# Side-chain swaps in an antibody against a PTS EIIB domain

The surface this antibody covers is made of helices and neighbouring loops, where hydrophobic side chains lie among charged ones, many of them glutamates. It belongs to the target, a PTS EIIB type-2 domain-containing protein from Lactobacillaceae.

Target sequence: MSRKLHLLAVCGSGTVSSTMVAEKASDYINTLGFSVDAEESNPAQAIEKIASGNYDLVVYTSPIPGTFDVPVVNAVGLLTGIGEEEVYEKIRKALNGID

Starting antibody Fv, with heavy and light variable domains: VH: EVQLVESGGGLVKPGGSLRLSCAASGFTFSNYLMHWVRQTPEKRLEWVATILNTNEVLYFPDSVKGRFTISRDNAKNSLYLQMNSLRAEDTAVYYCARGWDFSSRKNKNYTDVWGQGTTVTVSS VL: DIVMTQTPLSLSVTPGQPASISCKSSQRLVTYLGKNQLNWYLQKPGQSPQLLIYYASERFSGVPDRFSGSGSGTDFTLKISRVEAEDVGVYYCMQNYNAPLTFGGGTKVEIK

Folding the sequences together gives this model.
Amino acid sequence: MSRKLHLLAVCGSGTVSSTMVAEKASDYINTLGFSVDAEESNPAQAIEKIASGNYDLVVYTSPIPGTFDVPVVNAVGLLTGIGEEEVYEKIRKALNGID
Amino acid sequence: EVQLVESGGGLVKPGGSLRLSCAASGFTFSNYLMHWVRQTPEKRLEWVATILNTNEVLYFPDSVKGRFTISRDNAKNSLYLQMNSLRAEDTAVYYCARGWDFSSRKNKNYTDVWGQGTTVTVSS
Amino acid sequence: DIVMTQTPLSLSVTPGQPASISCKSSQRLVTYLGKNQLNWYLQKPGQSPQLLIYYASERFSGVPDRFSGSGSGTDFTLKISRVEAEDVGVYYCMQNYNAPLTFGGGTKVEIK
């Protein structure tokens, strides 16, 4: 049984953009053997959600100020299609060691 | 009816500065990723800069890093390229180009609209 | 940086005859979903570049079906099945797989 991962997708532009990033990241994570529960946020809400939530990974296209214990991955490449495979590699590395 | 129009090109001496503008019309500019691309006298195309729809700069190639600044004003439907410390090798026709549509789920990864270009000549 | 190598440098083609242009990349341009991040542009004399092909093989809207793209990974080809006078210009391949975006050196197509 695969572990369910909690993903936060943080985008500062348009709802469609955050949905696309969340879907692409989730689809890739599924190929790694996990199921995914994805939430979408803007940067203002993200700080509070990360502080109070229990996320396994945060992906973002707009900078989130501060430092965090949870892995955060710059996912601009999923939004733009430029450097997309580098984003997937960073996601894979961020999830390394989760069973 | 979608148009991009570059301006601000001209003759400048090495070490000088120039500011290029690109006026957009016929589409919702604030939804789009934008590029500057230049074409050298030898007809080589070189990517110069990319900016997200939010004024966040994606990347500059090493040849212009630290000398050029890309910016946009979504309220004015305008894209800008500030060029400092110009060199002879910066001589080119500079195009602005429209990229990814951040408002679309079915967008394609391509650049479909280019302006007519503005000529920058860097010469003693 | 991803190096894009186009051959030939120029072509002189009899009207109505086919033309073929090669583009090779220094690394693979395919994503895990099988999409090749390779575009083809035509720059007609005195004009700015115009998009012909995206994802290596998909024709952009309004592009005649005599233009076709093929290839995968590192090797890509643009074919014009029957060259017309309006097809004269410089053809460029471009990768948008990773930054910096890079172009091939161009292939000039002329009518002889």
């Amino acid at each position: 049984m695969s572990r369910k991962l909690h993903l936060l997708a943080v985008c500062g532009s348009g709802t469609v953009s955050s949905t696309m990033v969340a879907e692409k990241a989730s689809d890739y994570i599924n190929t790694l053997g996990f199921s995914v529960d994805a939430e979408e946020s803007n940067p203002a809400q993200a700080i509070e959600k990360i502080a109070s939530g229990n996320y396994d990974l945060v992906v973002y296209t707009s900078p989130i100020p501060g430092t965090f214990d949870v892995p955060v991955v710059n996912a601009v490449g999923l939004l733009t299609g430029i450097g997309e495979e580098e984003v997937y590699e960073k996601i894979r590395k961020a999830l390394n060691g989760i069973d | 009816e979608v148009q991009l129009v570059e301006s601000g090109g001209g003759l400048v001496k090495p070490g000088g500065s120039l500011r290029l503008s690109c006026a957009a019309s016929g589409f919702t500019f604030s939804n789009y990723l934008m590029h500057w691309v230049r074409q050298t006298p030898e007809k080589r195309l070189e990517w110069v800069a990319t900016i997200l729809n939010t004024n966040e700069v994606l990347y500059f190639p090493d040849s212009v890093k630290g000398r050029f600044t890309i910016s946009r004003d979504n309220a004015k439907n305008s894209l800008y390229l500030q060029m400092n410390s110009l060199r002879a090798e910066d001589t080119a026709v500079y195009y602005c180009a429209r990229g990814w549509d951040f408002s679309s789920r079915k967008n394609k990864n391509y650049t479909d609209v280019w302006g007519q270009g503005t000529t920058v000549t860097v010469s003693s | 940086d991803i190096v894009m190598t186009q051959t030939p440098l120029s072509l002189s083609v009899t009207p109505g005859q086919p033309a073929s242009i090669s583009c090779k990349s220094s690394q693979r341009l395919v994503t895990y979903l099988g999409k090749n991040q390779l575009n083809w542009y035509l720059q007609k004399p005195g004009q700015s570049p115009q998009l012909l092909i995206y994802y290596a093989s998909e024709r952009f809207s309004g592009v005649p079906d005599r233009f076709s793209g093929s290839g995968s990974g590192t090797d890509f080809t643009l074919k014009i099945s029957r060259v017309e006078a309006e097809d004269v210009g410089v053809y460029y391949c471009m990768q948008n797989y990773n930054a910096p975006l890079t172009f091939g050196g161009g292939t000039k197509v002329e009518i002889k």

All structures and outcomes here are computed predictions, not laboratory measurements. Numbering runs sequentially along each chain rather than following an antibody scheme, and binder residues are marked heavy or light. Each variant is built on the running best, initially the starting design, and compared with it.

## Heavy E56Q

What happens to binding when the binder carries heavy E56Q? It is predicted to improve.

In CDR-H2, the glutamate grazes target T61, S62 and P63, and the glutamine sits just as lightly against target T61, S62 and V76. These contacts do not explain the gain, though shedding a negative charge may help against an acidic site. The swap is carried forward.

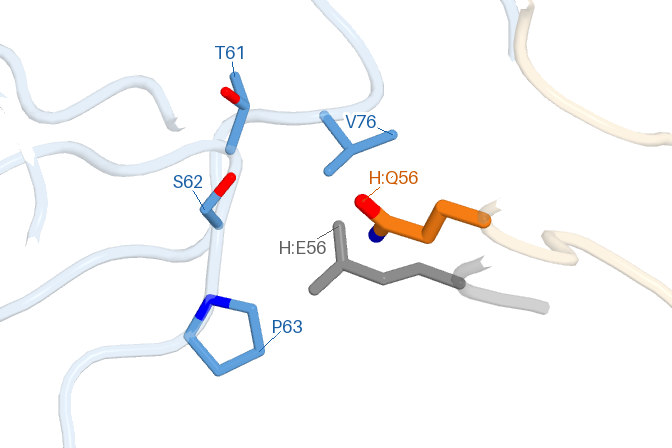
Heavy E56Q near target T61, S62, P63 and V76, with the old side chain gray, the new one orange and target residues blue. Dashes in these pictures mark polar contacts in a single prediction; some don't hold up in repeat predictions, and the text doesn't count them.

## Heavy L33V

Is binding gained or reduced with heavy L33V? Reduced, according to the prediction.

This CDR-H1 leucine rests against target T80. Valine is shorter and may fall short of it, but the variant cannot be placed reliably on the target, so its contacts are unknown. The leucine stays.

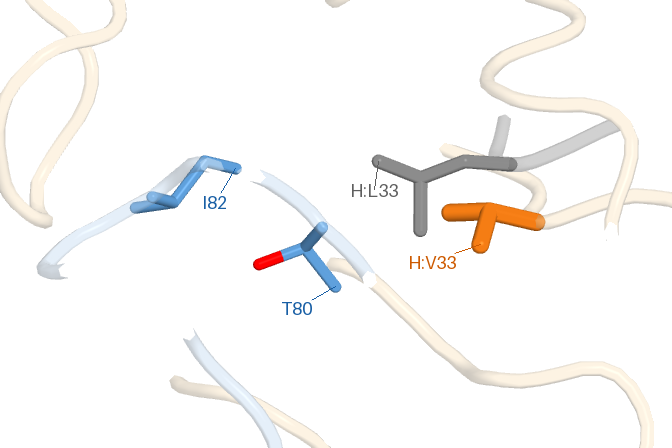
Heavy L33V with target T80 and I82.

## Light Y97R

Does the light Y97R variant bind better than the running best? No, it is predicted to be a far poorer binder.

The CDR-L3 tyrosine lies against target E85, and its backbone hydrogen-bonds to the backbone of target G83. Arginine might seem a natural partner for glutamate, yet no dependable bound structure emerges. The ring may help hold the loop in position, and it is retained.

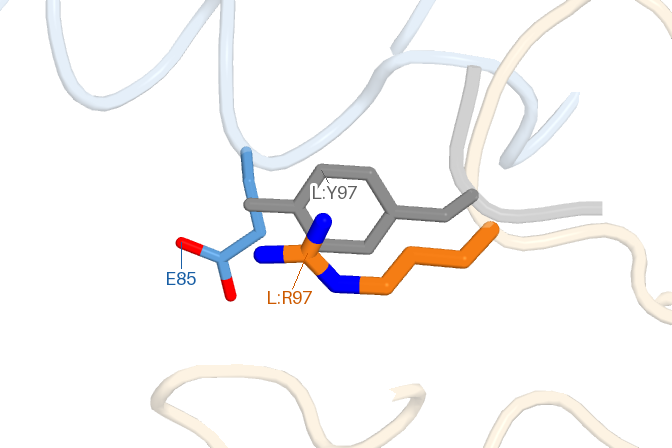
Light Y97R beside target E85.

## Light Y32K

How does binding respond to light Y32K? It is expected to deteriorate.

In CDR-L1, the tyrosine nestles against target Y28 and Y88, with a backbone hydrogen bond to target E85. Lysine keeps that bond and touches target Y28 and E85, adding a hydrogen bond to the first and a salt bridge to the second, but loses target Y88. Elsewhere, heavy N53 gains a hydrogen bond to target S13, while heavy F102 gains contact with that serine and a backbone hydrogen bond to target S17. The additions apparently cannot replace the aromatic packing, and the swap is dropped.

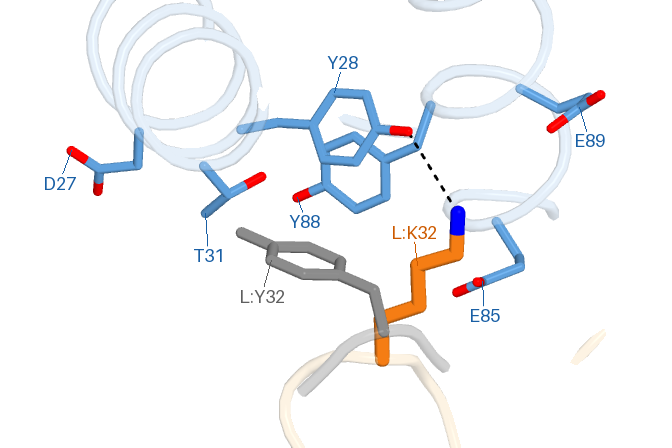
Light Y32K among target residues including Y28, E85 and Y88.

## Light N98S

Does light N98S strengthen or weaken binding? It strengthens predicted binding.

The CDR-L3 asparagine hydrogen-bonds to target E86, whereas serine only brushes target I82, G83 and E86. Losing a hydrogen bond does not account for an improvement; perhaps the smaller residue lets the loop settle more comfortably. The swap joins heavy E56Q in the running best.

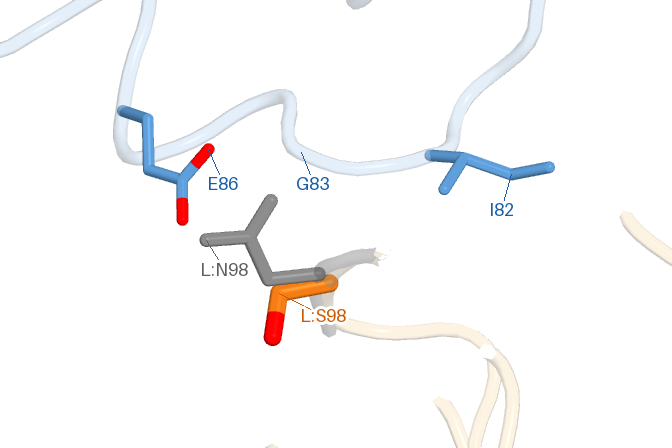
Light N98S with target I82, G83 and E86.

## Heavy L58I

Is the heavy L58I variant a better binder than the running best? No, the two are predicted to be about on par.

Leucine and isoleucine both lean on target V76 and T80 from CDR-H2. They share size and hydrophobicity, and this patch seems indifferent to where the side chain branches. The running best keeps leucine.

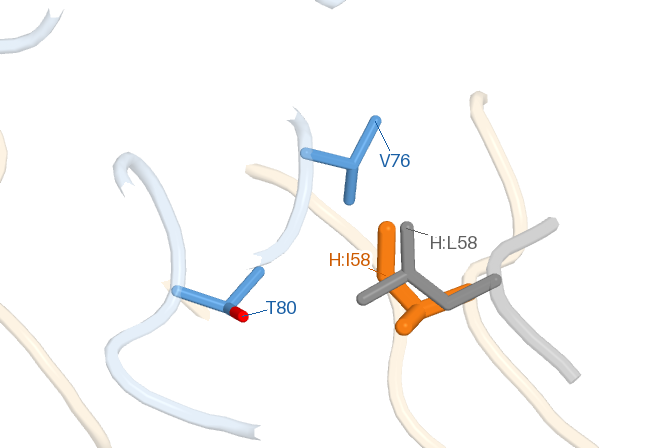
Heavy L58I beside target V76 and T80.

## Heavy L33T

What does heavy L33T do to binding? Modelled binding deteriorates.

The CDR-H1 leucine reaches target T80, but threonine makes no lasting contact with the target. Heavy W100 also gains contact with target L79 and loses it with target G81. Threonine and valine are both short, branch near the backbone and fare worse, which suggests that leucine's reach matters. The swap is set aside.

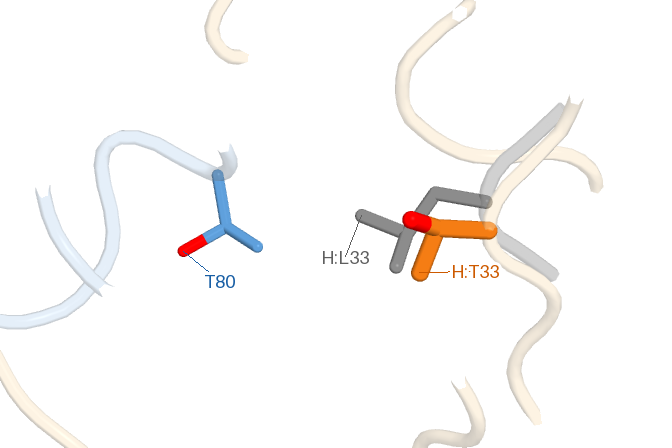
Heavy L33T near target T80.

## Light T31S

Is binding gained or reduced with light T31S? The computed binding is reduced.

Both side chains touch target E85 from CDR-L1, so the contacts leave the difference unexplained. Serine keeps the hydroxyl but lacks threonine's methyl group, which may steady the loop or fill a small gap. Threonine remains.

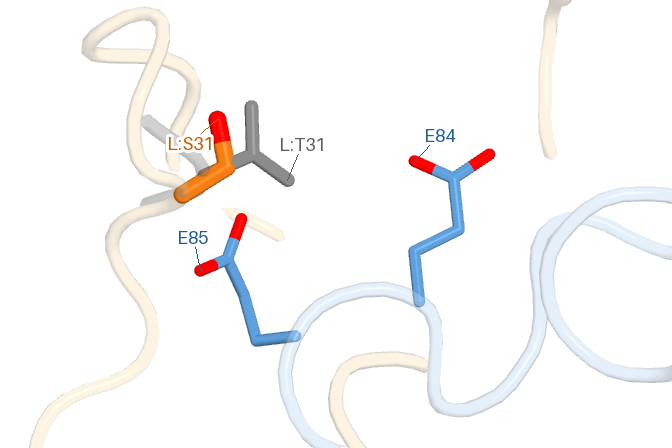
Light T31S with target E84 and E85.

## Heavy N107K

Does the heavy N107K variant outperform the running best? No, it is expected to bind less well.

The CDR-H3 asparagine only skims target M20, while lysine settles against it. Closer contact brings no benefit here, possibly because lysine puts a positive charge beside a hydrophobic residue and near target K24. The asparagine is kept.

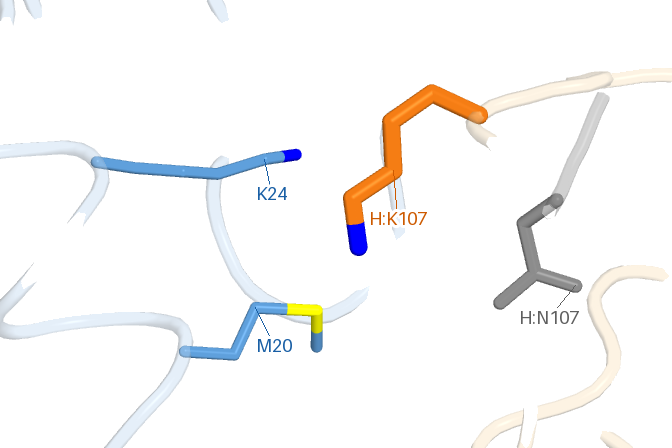
Heavy N107K near target M20 and K24, with the old binder superimposed on the new pose.

## Heavy F102W

What happens to binding with heavy F102W? It is predicted to weaken.

In CDR-H3, phenylalanine meets the hydrophobic target L79. Tryptophan lies against the polar target S17 instead, while heavy W100 picks up contact with target L79. The larger ring may fit poorly where phenylalanine sits, and the running best is unchanged.

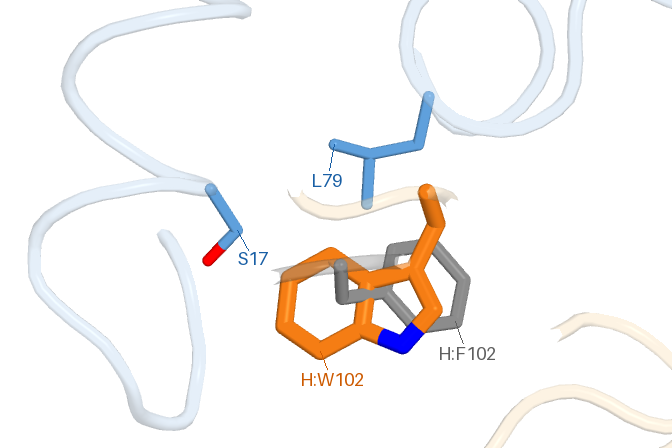
Heavy F102W with target S17 and L79.

## Heavy L58V

Does binding rise or fall with heavy L58V? Neither; the prediction is essentially unchanged.

Valine preserves leucine's contacts with target V76 and T80 despite being smaller. Together with the isoleucine variant, this suggests that the CDR-H2 position accepts several aliphatic shapes. Leucine stays in place.

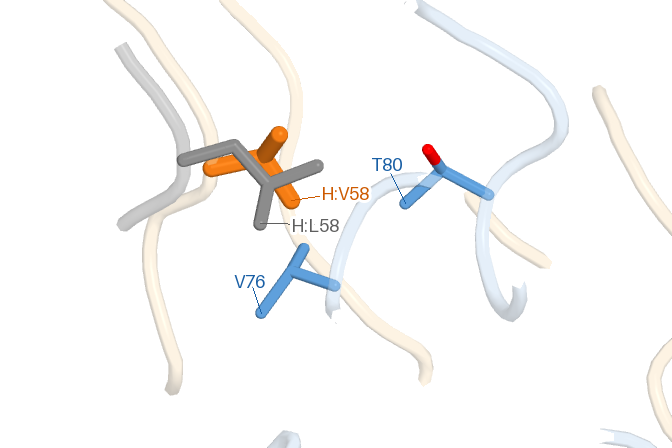
Heavy L58V beside target V76 and T80.

## Light Y32V

Is the light Y32V variant a stronger binder than the running best? No, it is modelled as a weaker one.

In the running best, this CDR-L1 tyrosine spreads across target Y28, T31, E85 and Y88. Valine loses target T31 but keeps the others, along with the backbone hydrogen bond to target E85. Since lysine also fares worse, a broad aromatic ring probably covers this helical surface better than a flexible or small side chain. Tyrosine is retained.

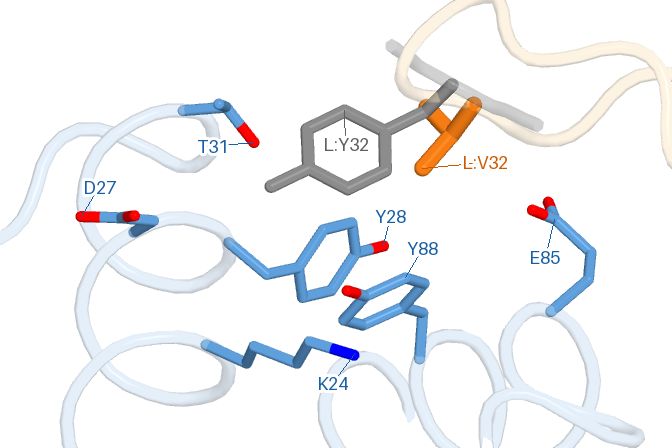
Light Y32V among target residues including Y28, T31, E85 and Y88.

## Light L101F

How does binding change with light L101F? It is predicted to deteriorate sharply.

The CDR-L3 leucine makes a hydrophobic contact with target I82. With phenylalanine, the binder's placement is too uncertain to read contacts from. A rigid, bulkier ring may crowd a space that suits leucine, and the swap is not kept.

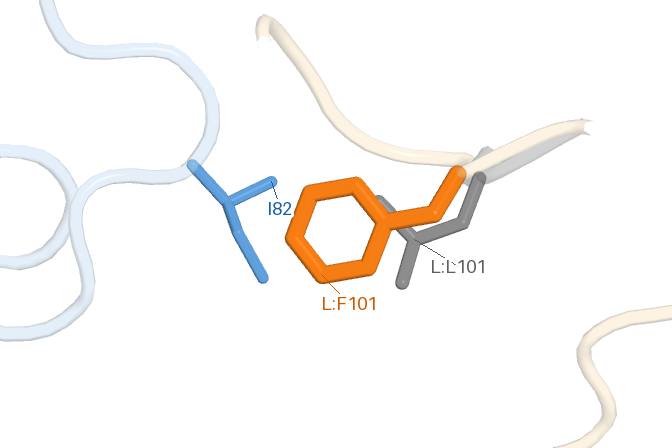
Light L101F near target I82, with the variant superimposed on the earlier design's pose.

## Heavy W100R

Is binding gained or reduced with heavy W100R? A gain is predicted.

In the running best, this CDR-H3 tryptophan contacts target M20, T80 and G81. Arginine keeps target M20 and T80 and hydrogen-bonds to the backbone of target L79, as tryptophan does in the starting design. Heavy N107 also gains a hydrogen bond to target K24.

Arginine's long stem can supply packing while its tip donates hydrogen bonds. These interactions seem to outweigh the cost of bringing its positive charge close to target K24. The swap enters the running best.

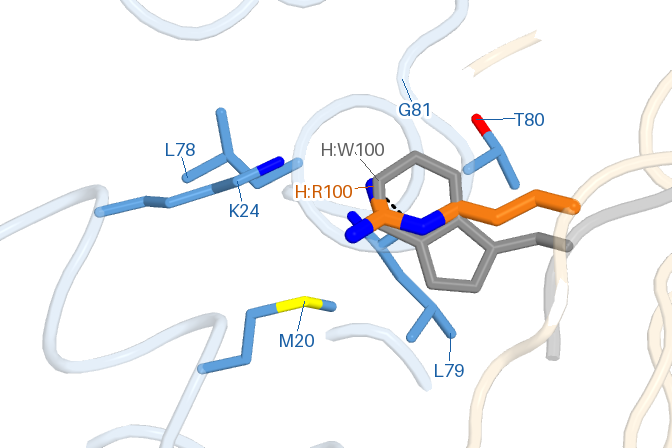
Heavy W100R among target residues including M20, K24, L79 and T80.

## Light L33Y

Does the light L33Y variant bind better than the running best? Yes, it is predicted to be the better binder.

This CDR-L1 leucine has no consistent contact with the target. Tyrosine hydrogen-bonds to target E84, and the neighbouring light Y32 gains a hydrogen bond to the backbone of target Y28. A longer side chain ending in a hydroxyl plausibly suits this acidic stretch. The swap is carried forward.

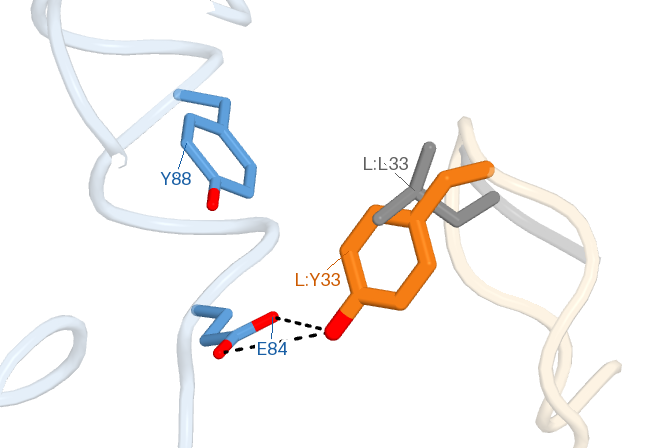
Light L33Y with target E84 and Y88.

## Heavy E56Q/W100R with light L33Y/N98S

The best design overall combines heavy E56Q/W100R with light L33Y/N98S. It is predicted to bind far better than the start, and its interface is modelled with confidence.

Final sequence: VH: EVQLVESGGGLVKPGGSLRLSCAASGFTFSNYLMHWVRQTPEKRLEWVATILNTNQVLYFPDSVKGRFTISRDNAKNSLYLQMNSLRAEDTAVYYCARGRDFSSRKNKNYTDVWGQGTTVTVSS VL: DIVMTQTPLSLSVTPGQPASISCKSSQRLVTYYGKNQLNWYLQKPGQSPQLLIYYASERFSGVPDRFSGSGSGTDFTLKISRVEAEDVGVYYCMQNYSAPLTFGGGTKVEIK

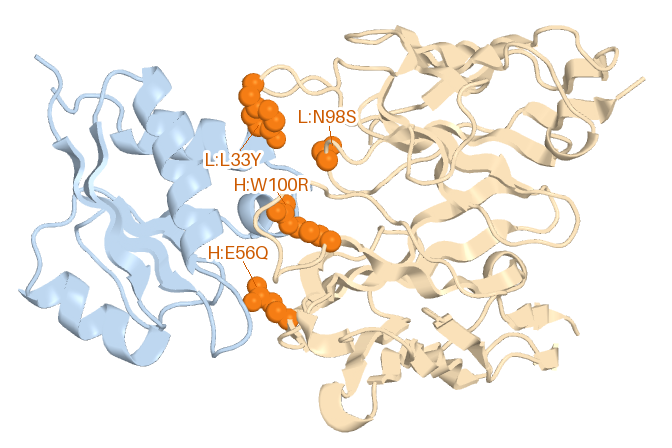
The whole final complex, with the target pale blue, the binder pale orange and the side chains of heavy E56Q/W100R and light L33Y/N98S as orange spheres.

## What this target wants from a binder

On the heavy chain, the predictions favor hydrophobic cover for target V76, L79 and T80: leucine at heavy 33, phenylalanine at heavy 102, and leucine, isoleucine or valine at heavy 58. They prefer neutral glutamine to glutamate at heavy 56, and arginine, which both packs and hydrogen-bonds, to tryptophan at heavy 100. Heavy N107 hydrogen-bonds to target K24. Heavy R105 forms a salt bridge with target E23 and heavy N109 bonds to the backbone of target G81, though no swap tests either.

On the light chain, the predictions favor tyrosines: light 32 against target Y28 and Y88, light 33 reaching target E84, and light 97 along target G83 and E85. They also prefer threonine at light 31, serine at light 98 and leucine at light 101, against target I82.

The predictions argue against shortening heavy L33, enlarging heavy F102 or light L101, putting lysine at heavy 107, or giving up the rings of light Y32 and Y97. Even beside the target's glutamates, a positive charge appears to be a poor substitute for a well-fitted aromatic side chain.